Interviewer: The target is a GNAT family N-acetyltransferase from Streptomyces: MRVPHPTRAFWCERITYRTMDADDVADVARYAVSAPAEAIRRIRADVRELAHALPPIERHRALSWVDGGGCVGAIGALHRGEACGFSLSHRGRWTEWSVRPYLEFRVDGGSLIPVLGSACGPC

The starting binder is a nanobody: QWQLVESGGGLVQAGGSLRLSCTASGFNISRVENGWYRQTAGNEREWVAFIFRYGGKDYADSVKGRFTISRDNAKNTVYLQMNSLKPEDTAVYYCAAWSPRGGRDSWGQGTPVTVSS

Predicted structure:
């Protein structure tokens, strides 16, 4: 008989709002990953895709996060058990990424047991 | 309302140092990204340094090793420590902040820095 044990996982959300007022949601992606680097790698990929079409100041902020110290700081925060995030505006839309550490309960051999509230971040 | 006020600029000889301060009111500096930009007459603003909400810093190649950005959350203030100053560092320096909740940016009024040979 095996007893589940807690393992840290990372709840990721990407929300794109149709306008800058953040009250008309155009797109949502939610998923979990097992490592801080994977969570940040996915955000870096999204941000890099958007960056080429941004106005110069916003593009530079995005690239400094992706290629500079921003993503390093975010990874560090996740390793400390803290949340992190980033946001950009693009052609009248705005996208917010967030990553929140949480506990999953696993059984030896890789089985996953969902924890209460694992699919929803703090409201 | 968000406000940023820069201070600490002035005249300094090449090789000298200055520390710029940017004090925020109306919001918590620890919950935003902050940056320093500079501008000379007739040119667009040039990025200098950036500090991110969750840690991490980035610098323009022209200032790496000489400038350090930092934040004091208790004083709601961002600093730019400028060492080994050169005449080409002469500019008006602006502090900037970006809201995580709406893509709005805020800018200070600027603080002039003159580095004489």
């Amino acid at each position: 008989m095996r007893v589940p044990h807690p393992t840290r996982a990372f709840w990721c959300e990407r929300i794109t709002y149709r306008t800058m007022d953040a009250d008309d949601v155009a797109d949502v992606a939610r998923y979990a990953v097992s490592a801080p680097a994977e969570a940040i790698r996915r955000i870096r990929a999204d941000v890099r895709e958007l960056a080429h079409a941004l106005p110069p100041i916003e593009r530079h902020r995005a690239l400094s996060w992706v290629d500079g110290g921003g993503c390093v700081g975010a990874i560090g925060a996740l390793h400390r058990g803290e949340a992190c995030g980033f946001s950009l505006s693009h052609r009248g839309r705005w996208t917010e990424w967030s990553v929140r550490p949480y506990l999953e309960f696993r059984v030896d051999g890789g089985s996953l047991i969902p924890v209460l509230g694992s699919a929803c971040g703090p409201c | 309302q968000w406000q940023l006020v820069e201070s600490g600029g002035g005249l300094v000889q090449a090789g000298g140092s200055l520390r710029l301060s940017c004090t925020a009111s109306g919001f918590n500096i620890s919950r935003v990204e902050n940056g320093w930009y500079r501008q000379t007459a007739g040119n667009e603003r040039e990025w200098v340094a950036f500090i991110f909400r969750y840690g991490g810093k980035d610098y323009a190649d022209s200032v790496k090793g000489r400038f350090t950005i930092s934040r004091d959350n208790a004083k709601n203030t961002v600093y730019l420590q400028m060492n080994s100053l050169k005449p080409e560092d002469t500019a008006v320096y602006y502090c900037a902040a970006w809201s995580p909740r709406g893509g709005r940016d805020s800018w200070g009024q600027g603080t002039p820095v003159t580095v004489s040979s």

How does it sit?

Designer: All structures and binding effects here come from computation, not experiment. Numbering runs sequentially along each chain. The binder's E33, F50 and W98 surround R61 on a target helix, while framework residues Y37, W47 and W107 cover the target's I57 and H60. CDR2 reaches across the target's S64, W65, G69 and G70 to the strand around G85.

Interviewer: What happens with F52P, K57A and G103L?

Designer: F52 lies against target S64, W65, G69 and G70; K57 grazes target G69, and G103 target M20. The step is predicted to be strongly deleterious, and no reliable pose emerges. Losing the aromatic ring is a plausible cause, though it isn't isolated.

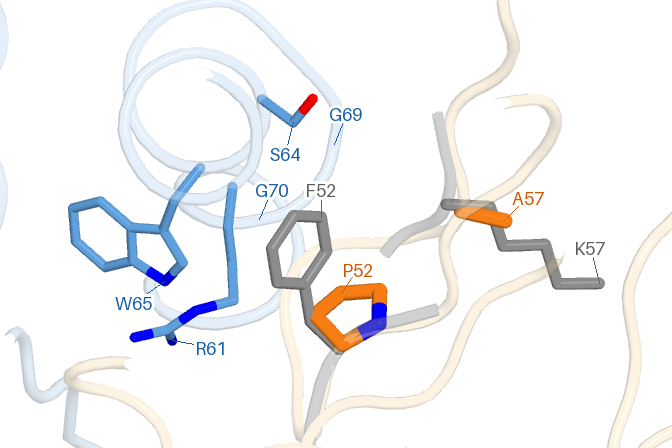
F52P and K57A near target S64, W65 and G69, with old side chains gray, new ones orange and target residues blue. In every panel, a dashed line is a polar contact in that particular model; some don't hold up in repeat predictions, and the text doesn't count them.

Interviewer: And Y54K, K57V and G102Y?

Designer: Y54 rests on target A83, C84 and G85; K57 and G102 skim target G69 and M20, respectively. Predicted affinity is far lower, so the starting design stays. The binder cannot be placed confidently, perhaps because lysine lacks a flat face for the strand, although the other changes may contribute.

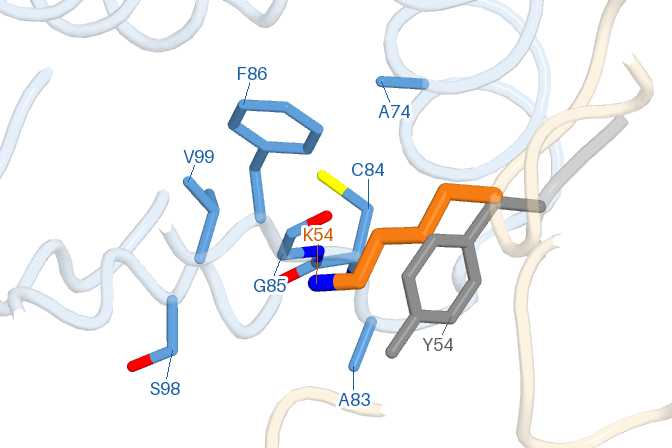
Y54K beside target A83, C84 and G85.

Interviewer: What about E33D, G55Q and P100R?

Designer: E33 forms a salt bridge with target R61 and touches F86. G55 has no steady partner, and P100 brushes target S87, W94 and E96. The step is predicted to be beneficial, and all three changes carry forward.

D33 keeps the bridge, and Q55 remains free. R100 lies against target Y17, M20 and W94, hydrogen-bonds to A22's backbone and pairs with D23. Binder R101 also bridges to that aspartate, and W98 hydrogen-bonds to target E58. A long cation reaching an acidic loop could explain the gain, but the credit can't be separated.

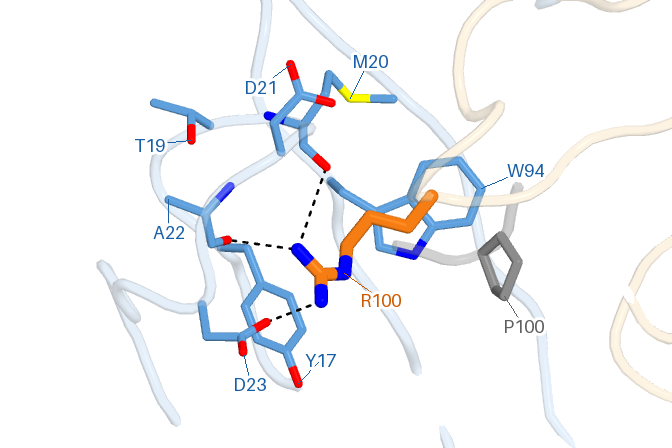
P100R near target Y17, M20, A22, D23 and W94.

Interviewer: How does W98Q fare on that background?

Designer: W98 leans on target R61 and bonds to E58. The variant is a poorer predicted binder and is dropped. Glutamine still contacts target R61, even hydrogen-bonding to it, but binder R100 loses target Y17, M20 and A22. The large ring may help position CDR3.

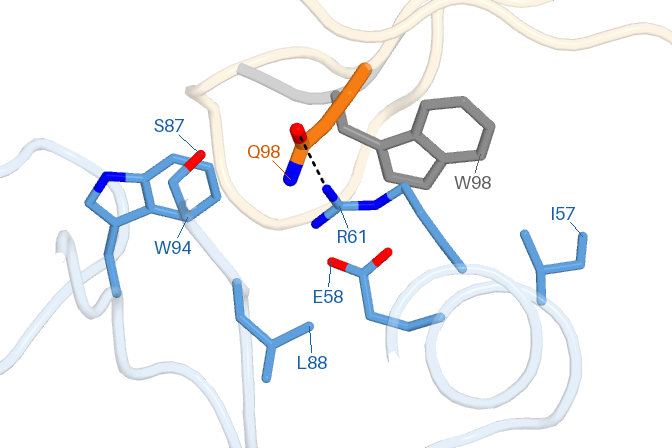
W98Q beside target E58 and R61.

Interviewer: What does D33I do?

Designer: D33 pairs with target R61. Replacing it is predicted to be very harmful, leaving no dependable pose. Isoleucine cannot balance the arginine's charge, which probably makes that charge costly to bury.

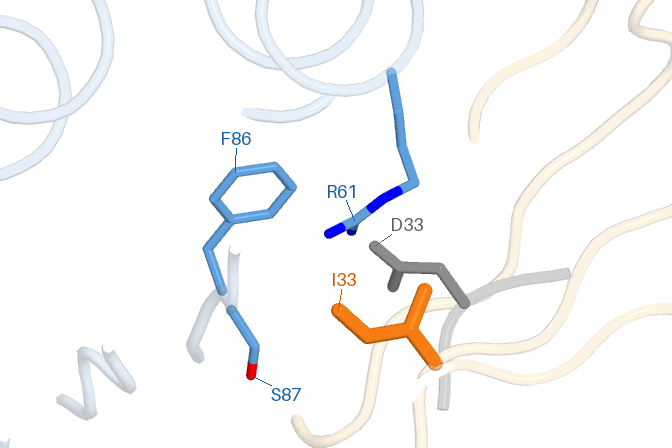
D33I near target R61, F86 and S87.

Interviewer: And Y54F, D58A and W98D together?

Designer: Y54 sits on the target strand, D58 hydrogen-bonds to target S64, and W98 meets target E58 and R61. Predicted affinity is much lower than for the best design so far, and the binding pose is unresolved. Losing W98's ring or D58's polar group could be responsible.

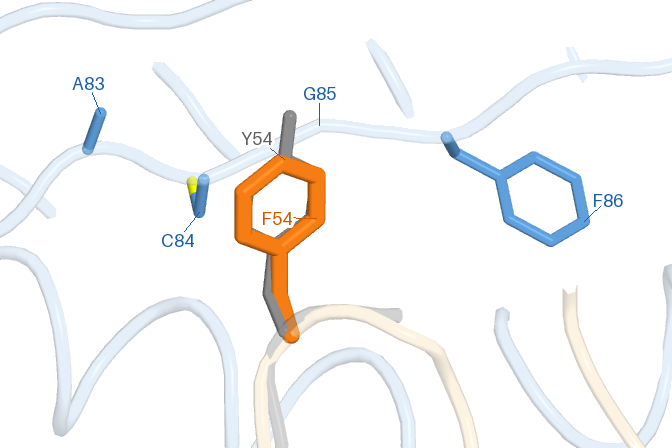
Y54F beside target A83, C84 and G85.

Interviewer: What comes of F52W?

Designer: F52 now touches target S64, W65, G70 and F86. This change is predicted to be helpful and joins the best design so far. W52 spans target R61, S64, W65, G69 and G70. Glycines leave backbone exposed, which probably suits a broader flat ring. Nearby, binder R53 gains a hydrogen bond to target S87, and Y37 regains target I57. Binder D58 gives up its bond to target S64 and settles against G68.

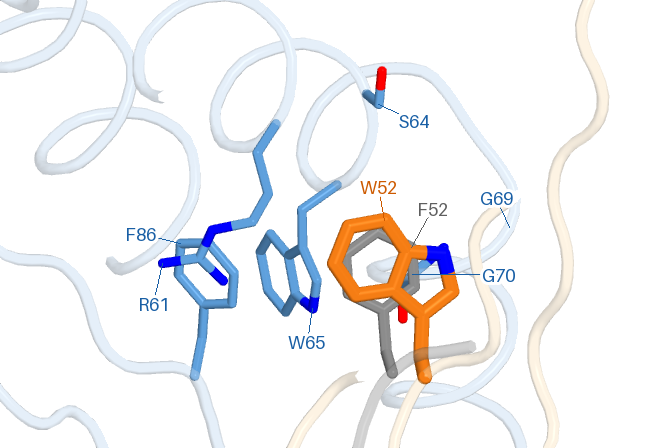
F52W among target R61, S64, W65, G69 and G70.

Interviewer: How about R53T, G56K and R100K?

Designer: R53 bonds to target S87, G56 grazes target G69, and R100 engages target Y17, A22, D23 and W94. The step is predicted to be deleterious and isn't kept. T53 has no steady partner, and K56 meets target G69 and G73. K100 still reaches target Y17, A22 and W94, but its salt bridge moves to E96. New contacts need not mean improvement, and these don't reveal which change hurts.

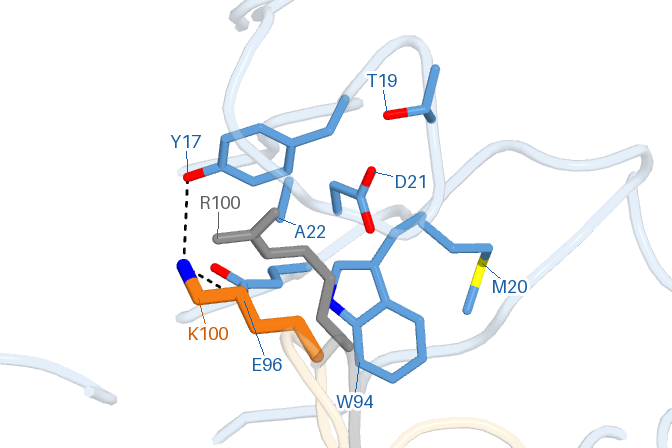
R100K near target Y17, A22, W94 and E96.

Interviewer: What of Y54F, W98F and G103R?

Designer: Y54 contacts target G73, A77, C84 and G85, hydrogen-bonding to G85's backbone. W98 covers target R61, and G103 skims target M20. The combination is predicted to be neutral and isn't adopted. F54 keeps target C84 and G85, F98 keeps target R61, and R103 stays peripheral. Rings may suffice at 54 and 98, though gains elsewhere, such as binder Q55 bonding to target R80, could mask losses.

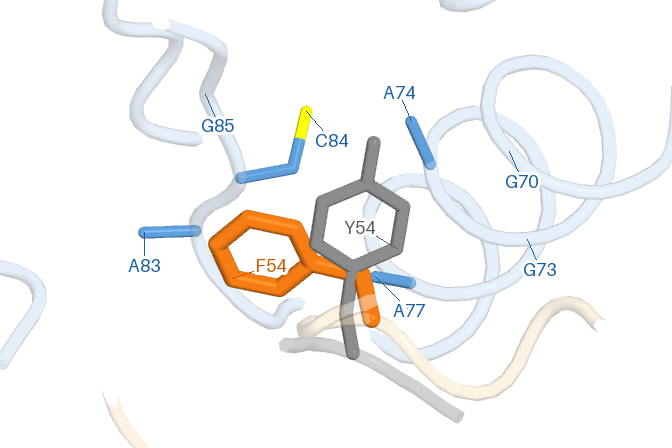
Y54F near target G73, A77, C84 and G85.

Interviewer: And W52T, D58T and R100M?

Designer: W52 covers the target patch around W65, D58 touches target G68 and bonds to G69's backbone, and R100 reaches the target's D23 loop. This is a far poorer predicted binder, with no trustworthy pose. Shrinking position 52 may uncover that patch, but D58T is also a suspect.

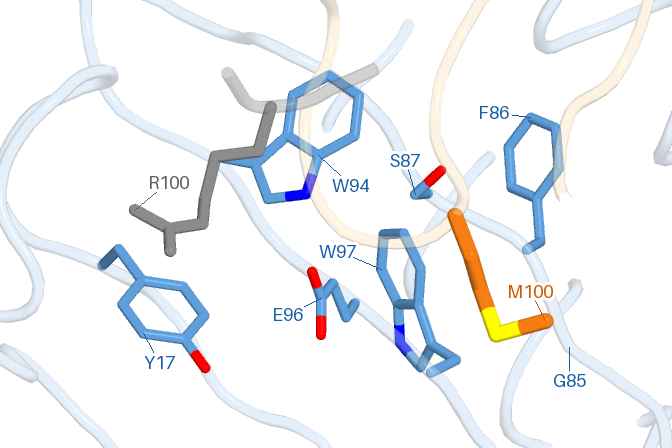
R100M near target Y17, W94 and E96.

Interviewer: What does R100V do alone?

Designer: It removes the arginine that contacts target Y17, A22, D23 and W94. The change is predicted to be harmless, though it isn't retained. Valine only brushes target S87, W94 and E96, while binder S99's backbone gains a hydrogen bond to target S87. So the arginine seems dispensable here, however convincing its contacts look.

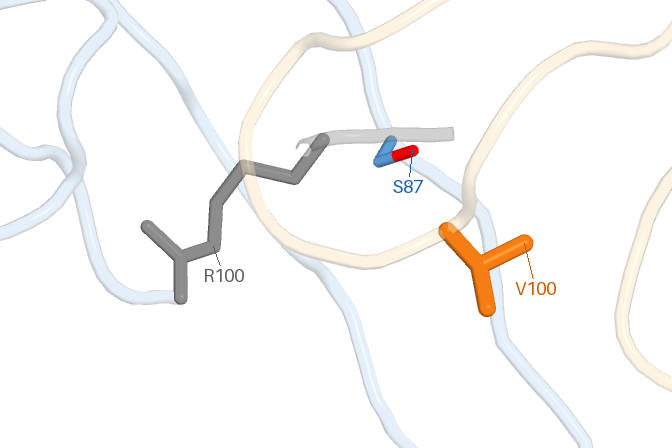
R100V beside target S87.

Interviewer: And D58T, S99F and R100I?

Designer: D58 meets target G68 and G69, S99 grazes target W94, and R100 again reaches the target's D23 loop. Predicted affinity is sharply lower. The new side chains make only glancing contact. Since valine is tolerated at 100, D58T or S99F is the likelier cause.

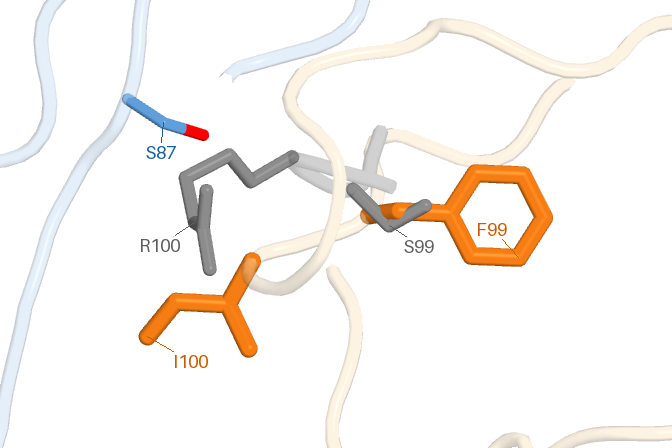
R100I and S99F near target S87.

Interviewer: How do Q55M, R100G and G103Y fare?

Designer: Q55 skims target R80, G103 skims target M20, and R100 holds target Y17, A22, D23 and W94. Predicted affinity is about unchanged, so the best design so far stands. M55 and G100 hardly engage, but Y103 nestles against target M20, S89 and W94 and hydrogen-bonds to E58. That may offset lost contacts, including binder R53's bond to target S87.

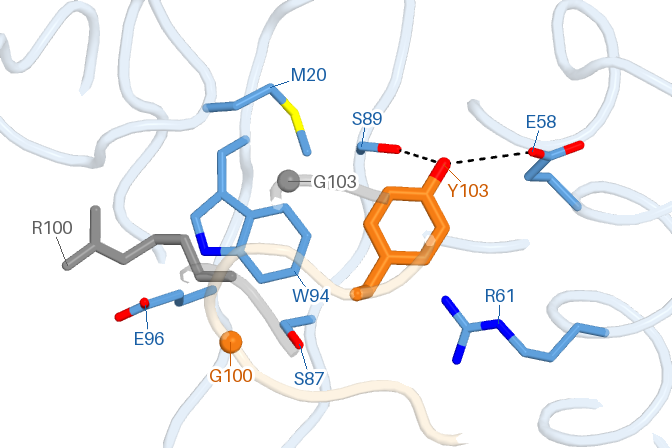
R100G and G103Y near target M20, E58, S89 and W94.

Interviewer: What about R53Q?

Designer: R53 hydrogen-bonds to target S87. The change is predicted to be neutral and is set aside. Glutamine finds no lasting partner, but the backbones of binder S99 and R100 now bond to that serine, possibly compensating.

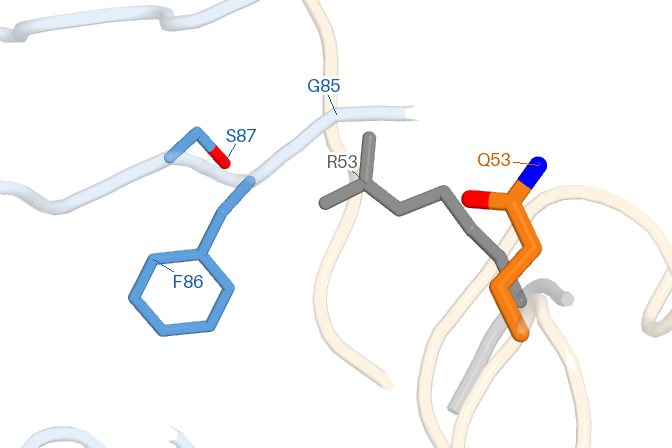
R53Q near target G85, F86 and S87.

Interviewer: And R101A?

Designer: R101 has no stable target contact in the best design so far. Alanine is predicted to be harmless, but doesn't carry forward. It makes no steady contact either, suggesting this side chain contributes little.

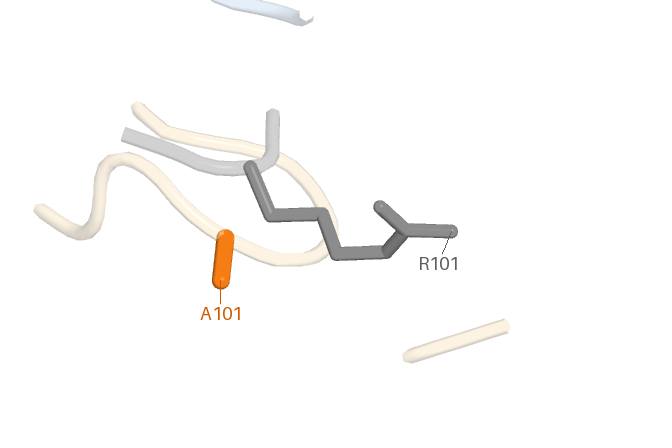
R101A, with no target residue close enough to draw.

Interviewer: What happens with F50L?

Designer: F50 presses against target H60, R61 and S64. The change is predicted to be severely deleterious. Leucine retains only target R61. The ring probably fills a space along the helix that a smaller, branched side chain cannot.

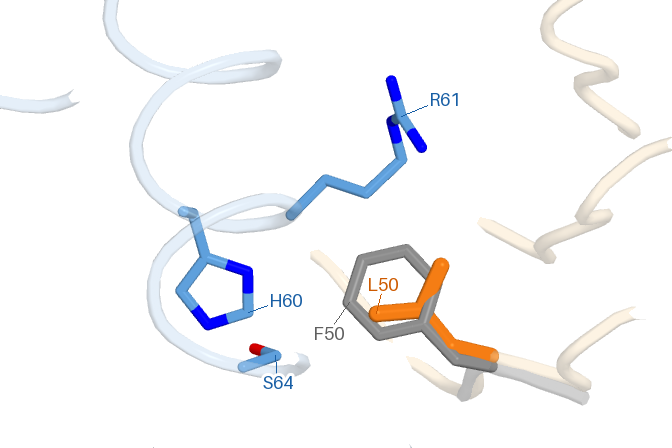
F50L beside target H60, R61 and S64.

Interviewer: Which design comes out best overall?

Designer: The one carrying E33D, F52W, G55Q and P100R. It is a far better predicted binder than the start, with a confidently modelled interface: QWQLVESGGGLVQAGGSLRLSCTASGFNISRVDNGWYRQTAGNEREWVAFIWRYQGKDYADSVKGRFTISRDNAKNTVYLQMNSLKPEDTAVYYCAAWSRRGGRDSWGQGTPVTVSS

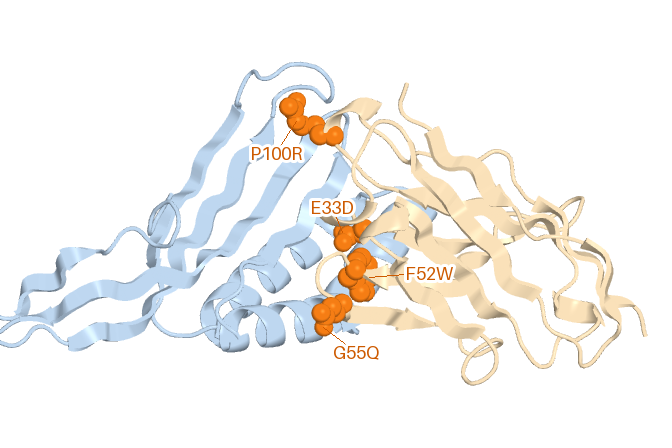
The final complex, with the target pale blue, the binder pale orange and side chains differing from the start as orange spheres.

Interviewer: What does this target want from a binder?

Designer: The predictions favor enclosing target R61 with an acidic side chain at binder position 33, phenylalanine at 50 and an aromatic ring at 98, with tryptophan at 52 covering the neighboring glycine-rich surface. They also support a ring at 54 and aspartate at 58, although that evidence comes from combined changes. The framework aromatics cover target I57 and H60, but their importance is untested.

Binder positions 53, 100 and 101 each tolerate losing arginine. The changes to avoid are those that put a hydrophobic residue in place of the acid at 33 or strip the rings from around the target helix.